The target was a STAS domain-containing protein from Cellvibrionaceae.

Target sequence: MNAVASLEFGGDTLYVQGVVDFHSVVALLHAGNDWLRQQAPPSCQLDFSRITSCNSAATTLLLSWLRTAADVDKQVRVSALPERLRSLMDLGGLQDLVPAAG

Starting nanobody, numbered sequentially along the chain: QVQLVESGGGLVQAGGSLRLSCAASGFTTPIRAMHWYRQAPGKEREWVAAIRARDDATHYADSVKGRFTISRDNAKNTVYLQMNSLKPEDTAVYYCNVLVRGELGPLLSYWGQGTQVTVSS

A model of the two together, with the target as the first chain:
Amino acid sequence: MNAVASLEFGGDTLYVQGVVDFHSVVALLHAGNDWLRQQAPPSCQLDFSRITSCNSAATTLLLSWLRTAADVDKQVRVSALPERLRSLMDLGGLQDLVPAAG
Amino acid sequence: QVQLVESGGGLVQAGGSLRLSCAASGFTTPIRAMHWYRQAPGKEREWVAAIRARDDATHYADSVKGRFTISRDNAKNTVYLQMNSLKPEDTAVYYCNVLVRGELGPLLSYWGQGTQVTVSS
Repeated sequence: MNAVASLEFGGDTLYVQGVVDFHSVVALLHAGNDWLRQQAPPSCQLDFSRITSCNSAATTLLLSWLRTAADVDKQVRVSALPERLRSLMDLGGLQDLVPAAG
Repeated sequence: QVQLVESGGGLVQAGGSLRLSCAASGFTTPIRAMHWYRQAPGKEREWVAAIRARDDATHYADSVKGRFTISRDNAKNTVYLQMNSLKPEDTAVYYCNVLVRGELGPLLSYWGQGTQVTVSS
């Protein structure tokens, strides 16, 4: 059911939608990285309000996007981070890497 | 100790000008980018302008384009925001934001305390 997961790009925002798991993550990762490198403005946003569920694959997705943004010197804001994803980041000791909502 | 010191805010009449500055000190790794944000009462913080350290490329929000100019003094690690043709809707607390690369890869963000800009009609 990977077809349920998708990204939507709107101006300065990347919207993550649907179920983010090991089946969907690779395609989402590549699409988001491409947007960050090619199209995103210097201050841009990752919006998770449209996620219906996620597992630990979502932490890999977020970390990869944050690292790509750093490579191209773009600030990323994170909004509507699901409590489960925040908890997974906290469990991994990575809570300080999540930018505050702008 | 990392410090961001903002200055230059104040009260000004519409059509007037102000110059904000933000002096950054205490960073042990090179600054990658410097931004200005603003937050009006009851509104979300919004991005205003950015300058990229490696090539001084500048970018602006549409609402300030042509009126505001971001610049920096590399020798002093200071970023400026020249604000011309000010309007009442520019009234906000203006925040300096400095980005450095962290050891784990993502950028780390440091924020100033903000400086109030009030534009009266």

All structures and binding effects described here were computed, and none was tested experimentally.

The first variant changed the binder's R to K at position 32 (CDR1) and L to I at position 104 (CDR3). Neither original residue had identifiable partners, since the starting design could not be placed reliably on the target. The pair came out behind in the prediction and was dropped. The placement remained uncertain, so no contact explained the decline.

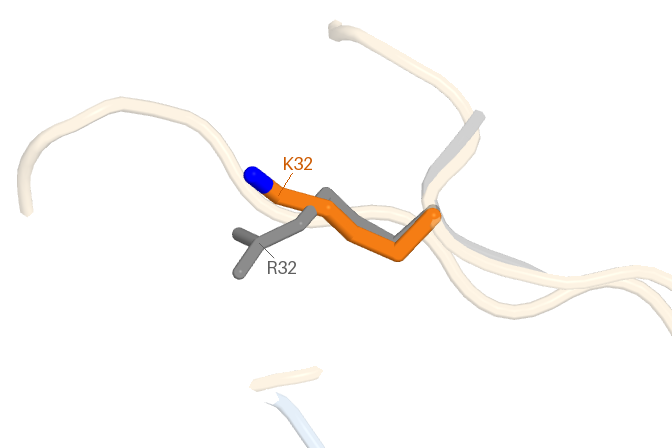
R to K at position 32, with the old binder overlaid on the new pose and no target residue near enough to draw (throughout the close-ups, old side chains are gray, new ones orange and target residues blue). Dashes in these pictures mark polar contacts in a single prediction; some don't hold up in repeat predictions, and the text doesn't count them.

Again from the starting design, L was changed to Q at position 107, a CDR3 site with no known partners. This was predicted to improve binding, and the variant became the best design so far. Q107 lay against the target's A70 and hydrogen-bonded to the backbone of K74. Its amide probably provided an anchor that leucine's hydrocarbon side chain could not.

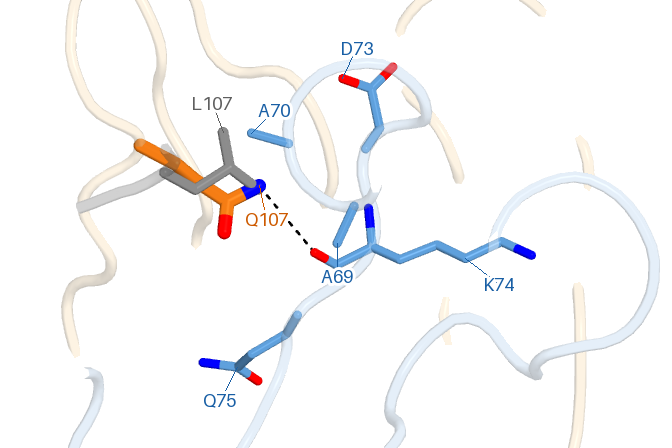
L to Q at position 107, with target A70, K74 and Q75.

The binder's L99, in CDR3, rested on the target's Q75. With L to N at position 99, the modelled interaction got much weaker, and the change was set aside. No dependable pose remained. In this background, the leucine's contact may have been needed to steady the loop.

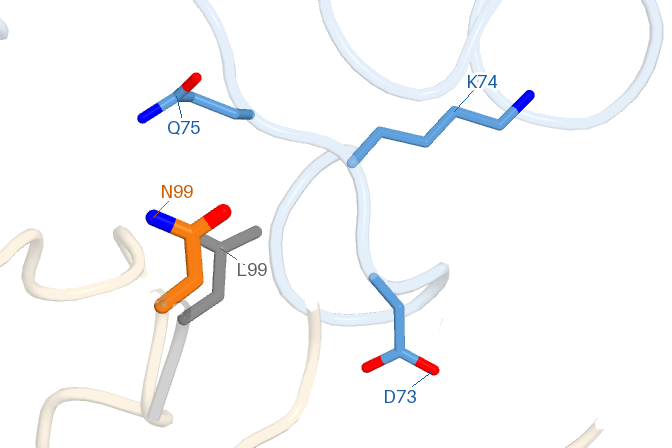
L to N at position 99, with target D73, K74 and Q75.

Next came G to N at position 105, where the CDR3 glycine had no consistent target contact. The variant came out ahead in the prediction and was carried forward. N105 met the target's L97, while the binder's R52 reached D73 and its N97 hydrogen-bonded to Q75. Binder Q107 gained contact with L66, although both it and R101 left A70. Replacing a flexible glycine may have settled the loop as well as adding contact surface.

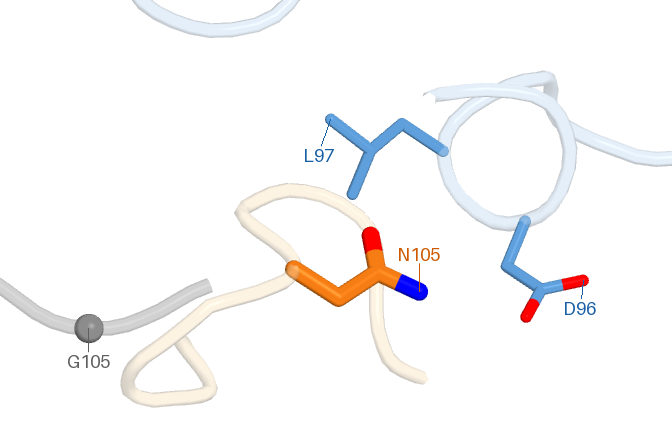
G to N at position 105, with target D96 and L97 and the old binder overlaid on the new pose.

Binder Q107 now sat among the target's L66, Q75, V76 and P99 and hydrogen-bonded to the backbones of K74 and V76. Reverting Q to L at position 107 was predicted to impair binding severely, so glutamine stayed. The binder no longer had a reliable placement, which suggested that nonpolar contact could not replace the backbone hydrogen bonds.

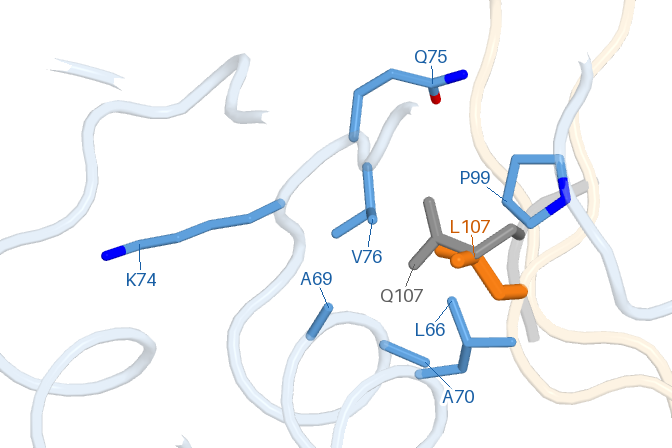
Q to L at position 107, with target L66, K74, V76 and P99.

Q to W at position 107 replaced the same backbone-bonded glutamine with a large aromatic residue. The modelled interaction became far weaker, and the change was rejected. The pose was again uncertain. Tryptophan can donate a hydrogen bond, but its rigid rings probably could not match the amide's fit.

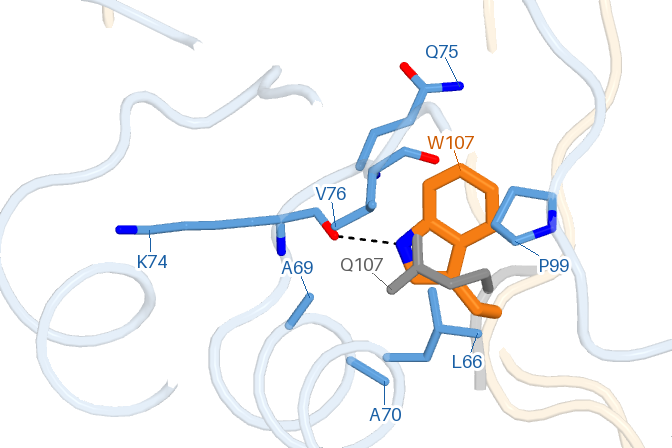
Q to W at position 107, with target L66, K74, V76 and P99.

At the base of CDR3, the binder's N97 hydrogen-bonded to the target's Q75. A variant with N to Q at position 97 fell far behind in the prediction and was discarded. It gave no trustworthy pose. Because the amide was retained, the extra length was the likely difficulty.

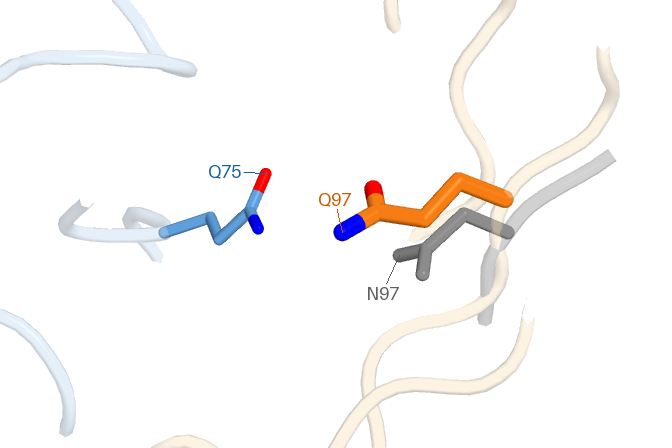
N to Q at position 97, with target Q75.

N to T at position 97 was then combined with Q to F at position 107, replacing residues that bonded to the target's Q75 and to the K74 and V76 backbones, respectively. Predicted binding was strongly impaired, and neither change was kept. The complex could not be modelled with confidence. Losing either amide might have been responsible.

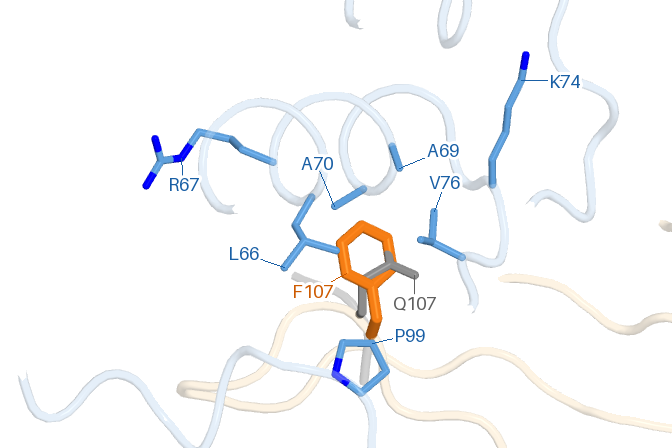
Q to F at position 107, with target L66, K74, V76 and P99.

Q to Y at position 107 put a phenol in place of the glutamine that bonded to the target's K74 and V76 backbones. This variant came out far behind in the prediction and was dropped. With no credible pose remaining, a hydroxyl on a bulky ring appeared to be a poor substitute for an amide that both donates and accepts hydrogen bonds.

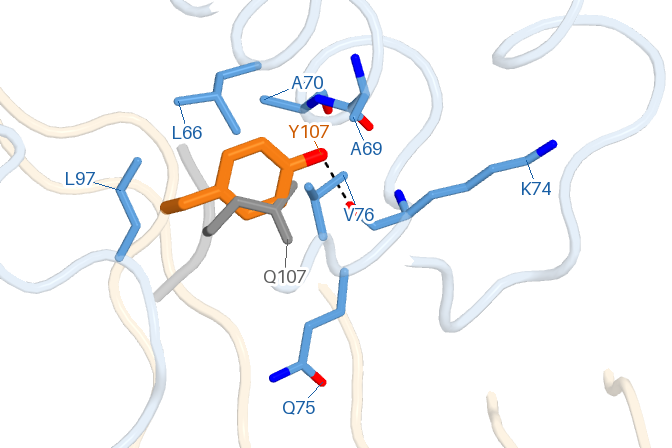
Q to Y at position 107, with target L66, K74, V76 and L97.

The next variant paired R to M at position 52, a CDR2 residue touching the target's D73, with N to E at position 97, the partner of Q75. The modelled interaction weakened sharply, and both changes were discarded. The binder's placement became unreliable. Removing a positive charge and adding a negative one near D73 may have been unfavorable, but the effects were not separated.

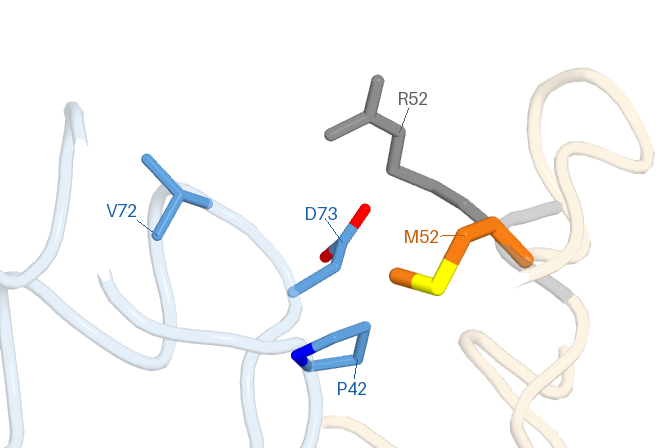
R to M at position 52, with target P42, V72 and D73.

A to S at position 33 was tested together with L to N at position 99. The CDR1 alanine had grazed the target's D73, and the leucine had rested on Q75. The pair was predicted to improve binding and entered the best design so far.

S33 lightly touched Q75, and binder N99 kept the contact with that residue. The binder's R32 gained A70 and K74, and its W47 gained R77, while its H35 and A50 left P42 and Y37 lost a hydrogen bond to S43. N99 had fared poorly in the earlier prediction, so its effect apparently depended on context, perhaps on S33 or the since-added N105. Neither change could be credited alone.

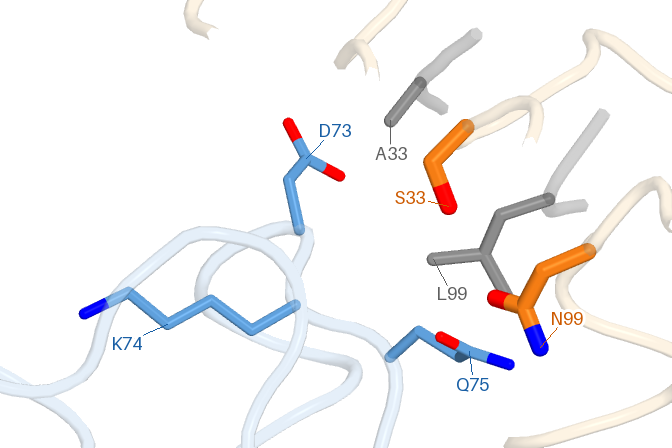
L to N at position 99 and A to S at position 33, with target D73, K74 and Q75.

In CDR3, the binder's R101 touched the target's A70 and formed a salt bridge with D71, despite lying near the like-charged R67. R to D at position 101 was predicted to impair binding greatly and was not retained. D101 made no consistent contact, and binder R32 and W47 shifted partners. The short acidic side chain probably lacked reach and was repelled by D71.

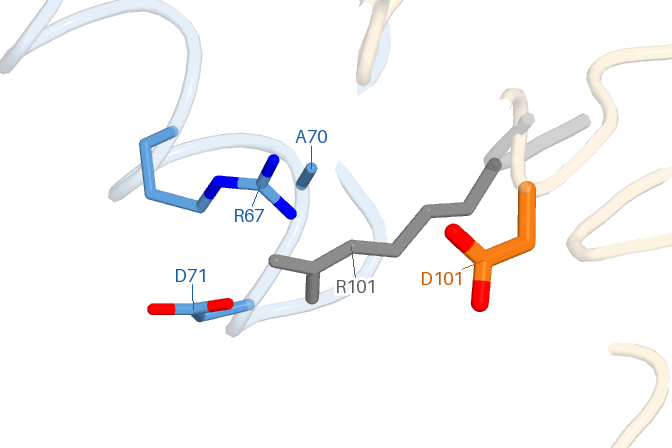
R to D at position 101, with target R67, A70 and D71.

R to H at position 54 replaced a CDR2 arginine that formed a salt bridge with the target's D73. The variant came out behind in the prediction, and arginine stayed. H54 only brushed D73, and binder W47 lost contact with G102, although R32 and N97 gained hydrogen bonds. A shorter, mostly neutral side chain probably suited this acidic spot less well.

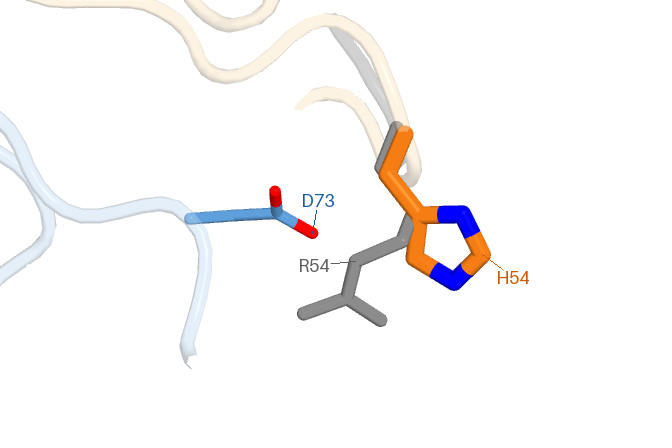
R to H at position 54, with target D73.

The same salt-bridging arginine was next changed from R to K at position 54. Predicted binding was essentially unchanged, and the best design so far stood. K54 made only slight contact with the target's D73. Together with the histidine result, this suggested that a nearby positive charge mattered more than the salt bridge itself.

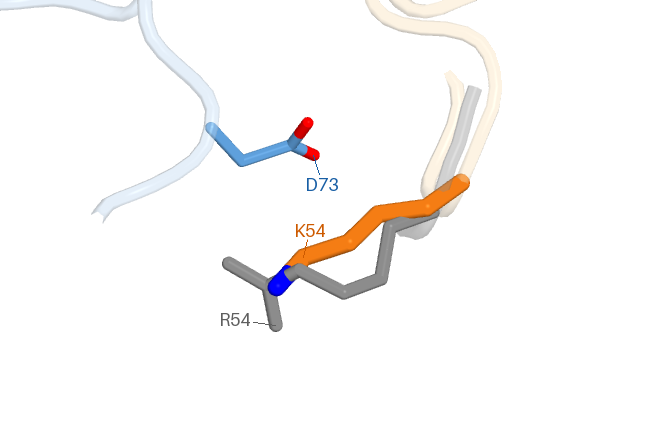
R to K at position 54, with target D73.

The binder's L104 made marginal contact with the target's L97. After L to P at position 104, the modelled interaction was much weaker, and the change was rejected. No reliable pose was found. So small a contact hardly explained the loss, and proline more likely distorted the CDR3 backbone.

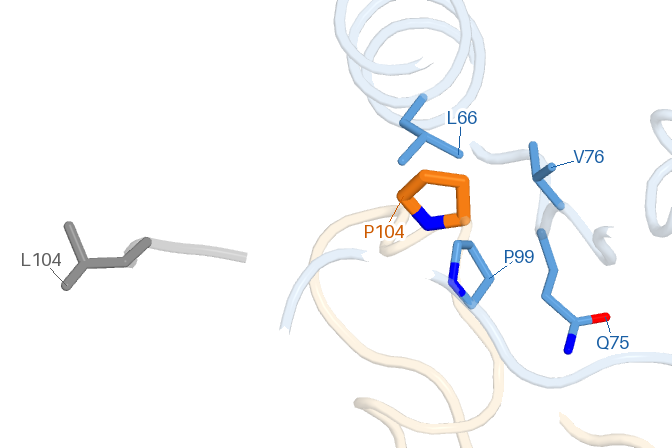
L to P at position 104, with target L66, Q75, V76 and P99 and the variant overlaid on the earlier design's pose.

R to T at position 32 was combined with R to M at position 52. Binder R32 had touched the target's A70, D73 and K74, and R52 had touched P42 and D73. The variant finished far behind in the prediction and was dropped. Its placement was uncertain, plausibly because two positive charges beside D73 were removed at once, though their separate contributions remained unknown.

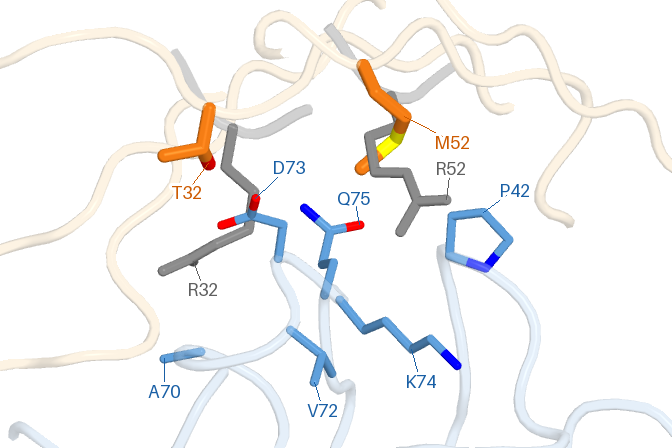
R to M at position 52 and R to T at position 32, with target P42, A70, D73 and K74.

A to V at position 53 altered a CDR2 residue with no regular target contact. The modelled interaction got stronger, and this became the best design so far. V53 also stayed clear of the target. The binder's W47 gained a backbone-to-backbone hydrogen bond with G102, and its N97 bonded to Q75 again. Meanwhile, binder R32 left A70 and K74, R52 approached the like-charged K74, and R54 lost its salt bridge. The benefit was presumably indirect, perhaps through the shape of CDR2.

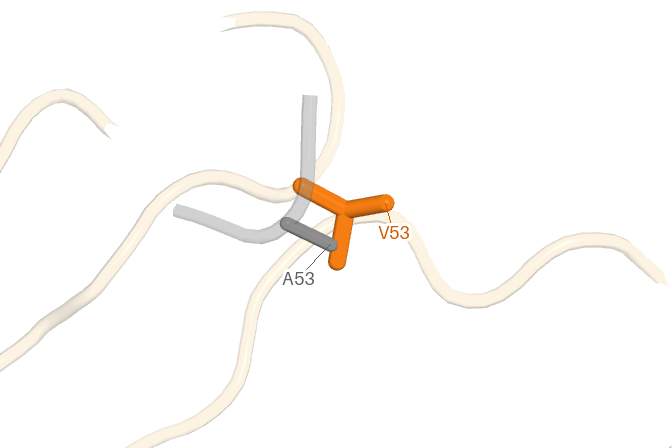
A to V at position 53, with no target residue near enough to draw.

H to L at position 59 was paired with S to T at position 109. The CDR2 histidine had lain against the target's D12 and P41, and the CDR3 serine had skimmed Q75. Together they were predicted to impair binding severely, and neither was kept. The pose could no longer be trusted. Leucine may have been a poor neighbor for the acidic D12, but threonine could also have contributed.

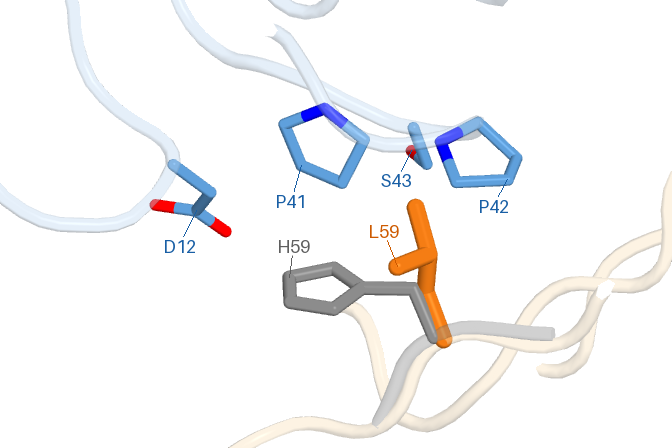
H to L at position 59, with target D12, P41, P42 and S43 and the variant overlaid on the earlier design's pose.

N to L at position 97 exchanged the amide bonded to the target's Q75 for a nonpolar group of similar size. The variant came out behind in the prediction and was not adopted. The leucine only grazed Q75 and A100. Binder R54 regained its salt bridge with D73, but W47 lost its bond to G102 and Q107 lost contact with P99. Leucine apparently fitted the space without replacing the hydrogen bond.

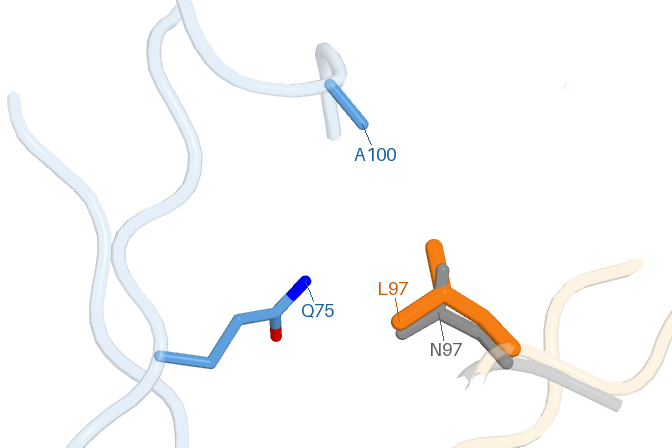
N to L at position 97, with target Q75 and A100.

The best design overall carried five changes: A to S at position 33, A to V at position 53, L to N at position 99, G to N at position 105 and L to Q at position 107. It came out far ahead of the starting nanobody in the prediction, with a confidently modelled interface.

Final sequence: QVQLVESGGGLVQAGGSLRLSCAASGFTTPIRSMHWYRQAPGKEREWVAAIRVRDDATHYADSVKGRFTISRDNAKNTVYLQMNSLKPEDTAVYYCNVNVRGELNPQLSYWGQGTQVTVSS

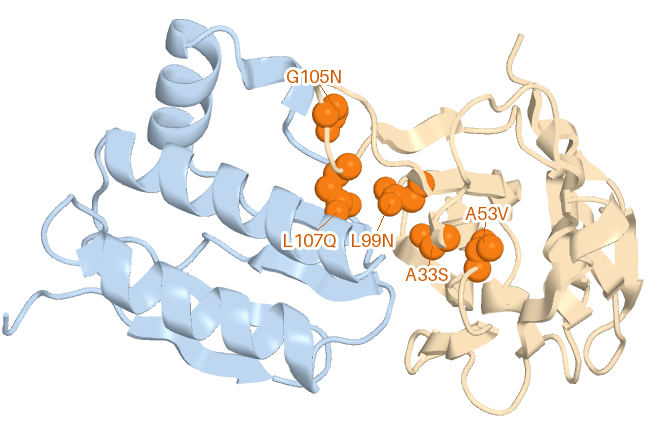
The final complex, with the target in pale blue, the binder in pale orange and side chains that differ from the start as orange spheres.

The predictions favored a binder that met the target's Q75 strand and the adjoining helix and loop with well-fitted polar groups. Glutamine at binder position 107 was central, bonding to the backbones of target L66, K74 and V76, and nonpolar or aromatic replacements were strongly disfavored. Target Q75 took hydrogen bonds from the binder's H35, Y37 and N97, with the short amide preferred at position 97. Binder N105 bonded to the backbone of target D96 and touched L97, while framework W47 engaged S43, R77 and G102.

The target's acidic D71 and D73 appeared to favor positive partners: arginine at binder position 101, arginine or lysine at 54, and probably the arginines at 32 and 52, which were only changed alongside other residues. Valine was favored at position 53 without touching the target, and N99 was favored only in a design that also had S33 and N105. The predictions argued against an acid at position 101, proline at 104 and giving up the amides at 97 and 107 for hydrophobic bulk.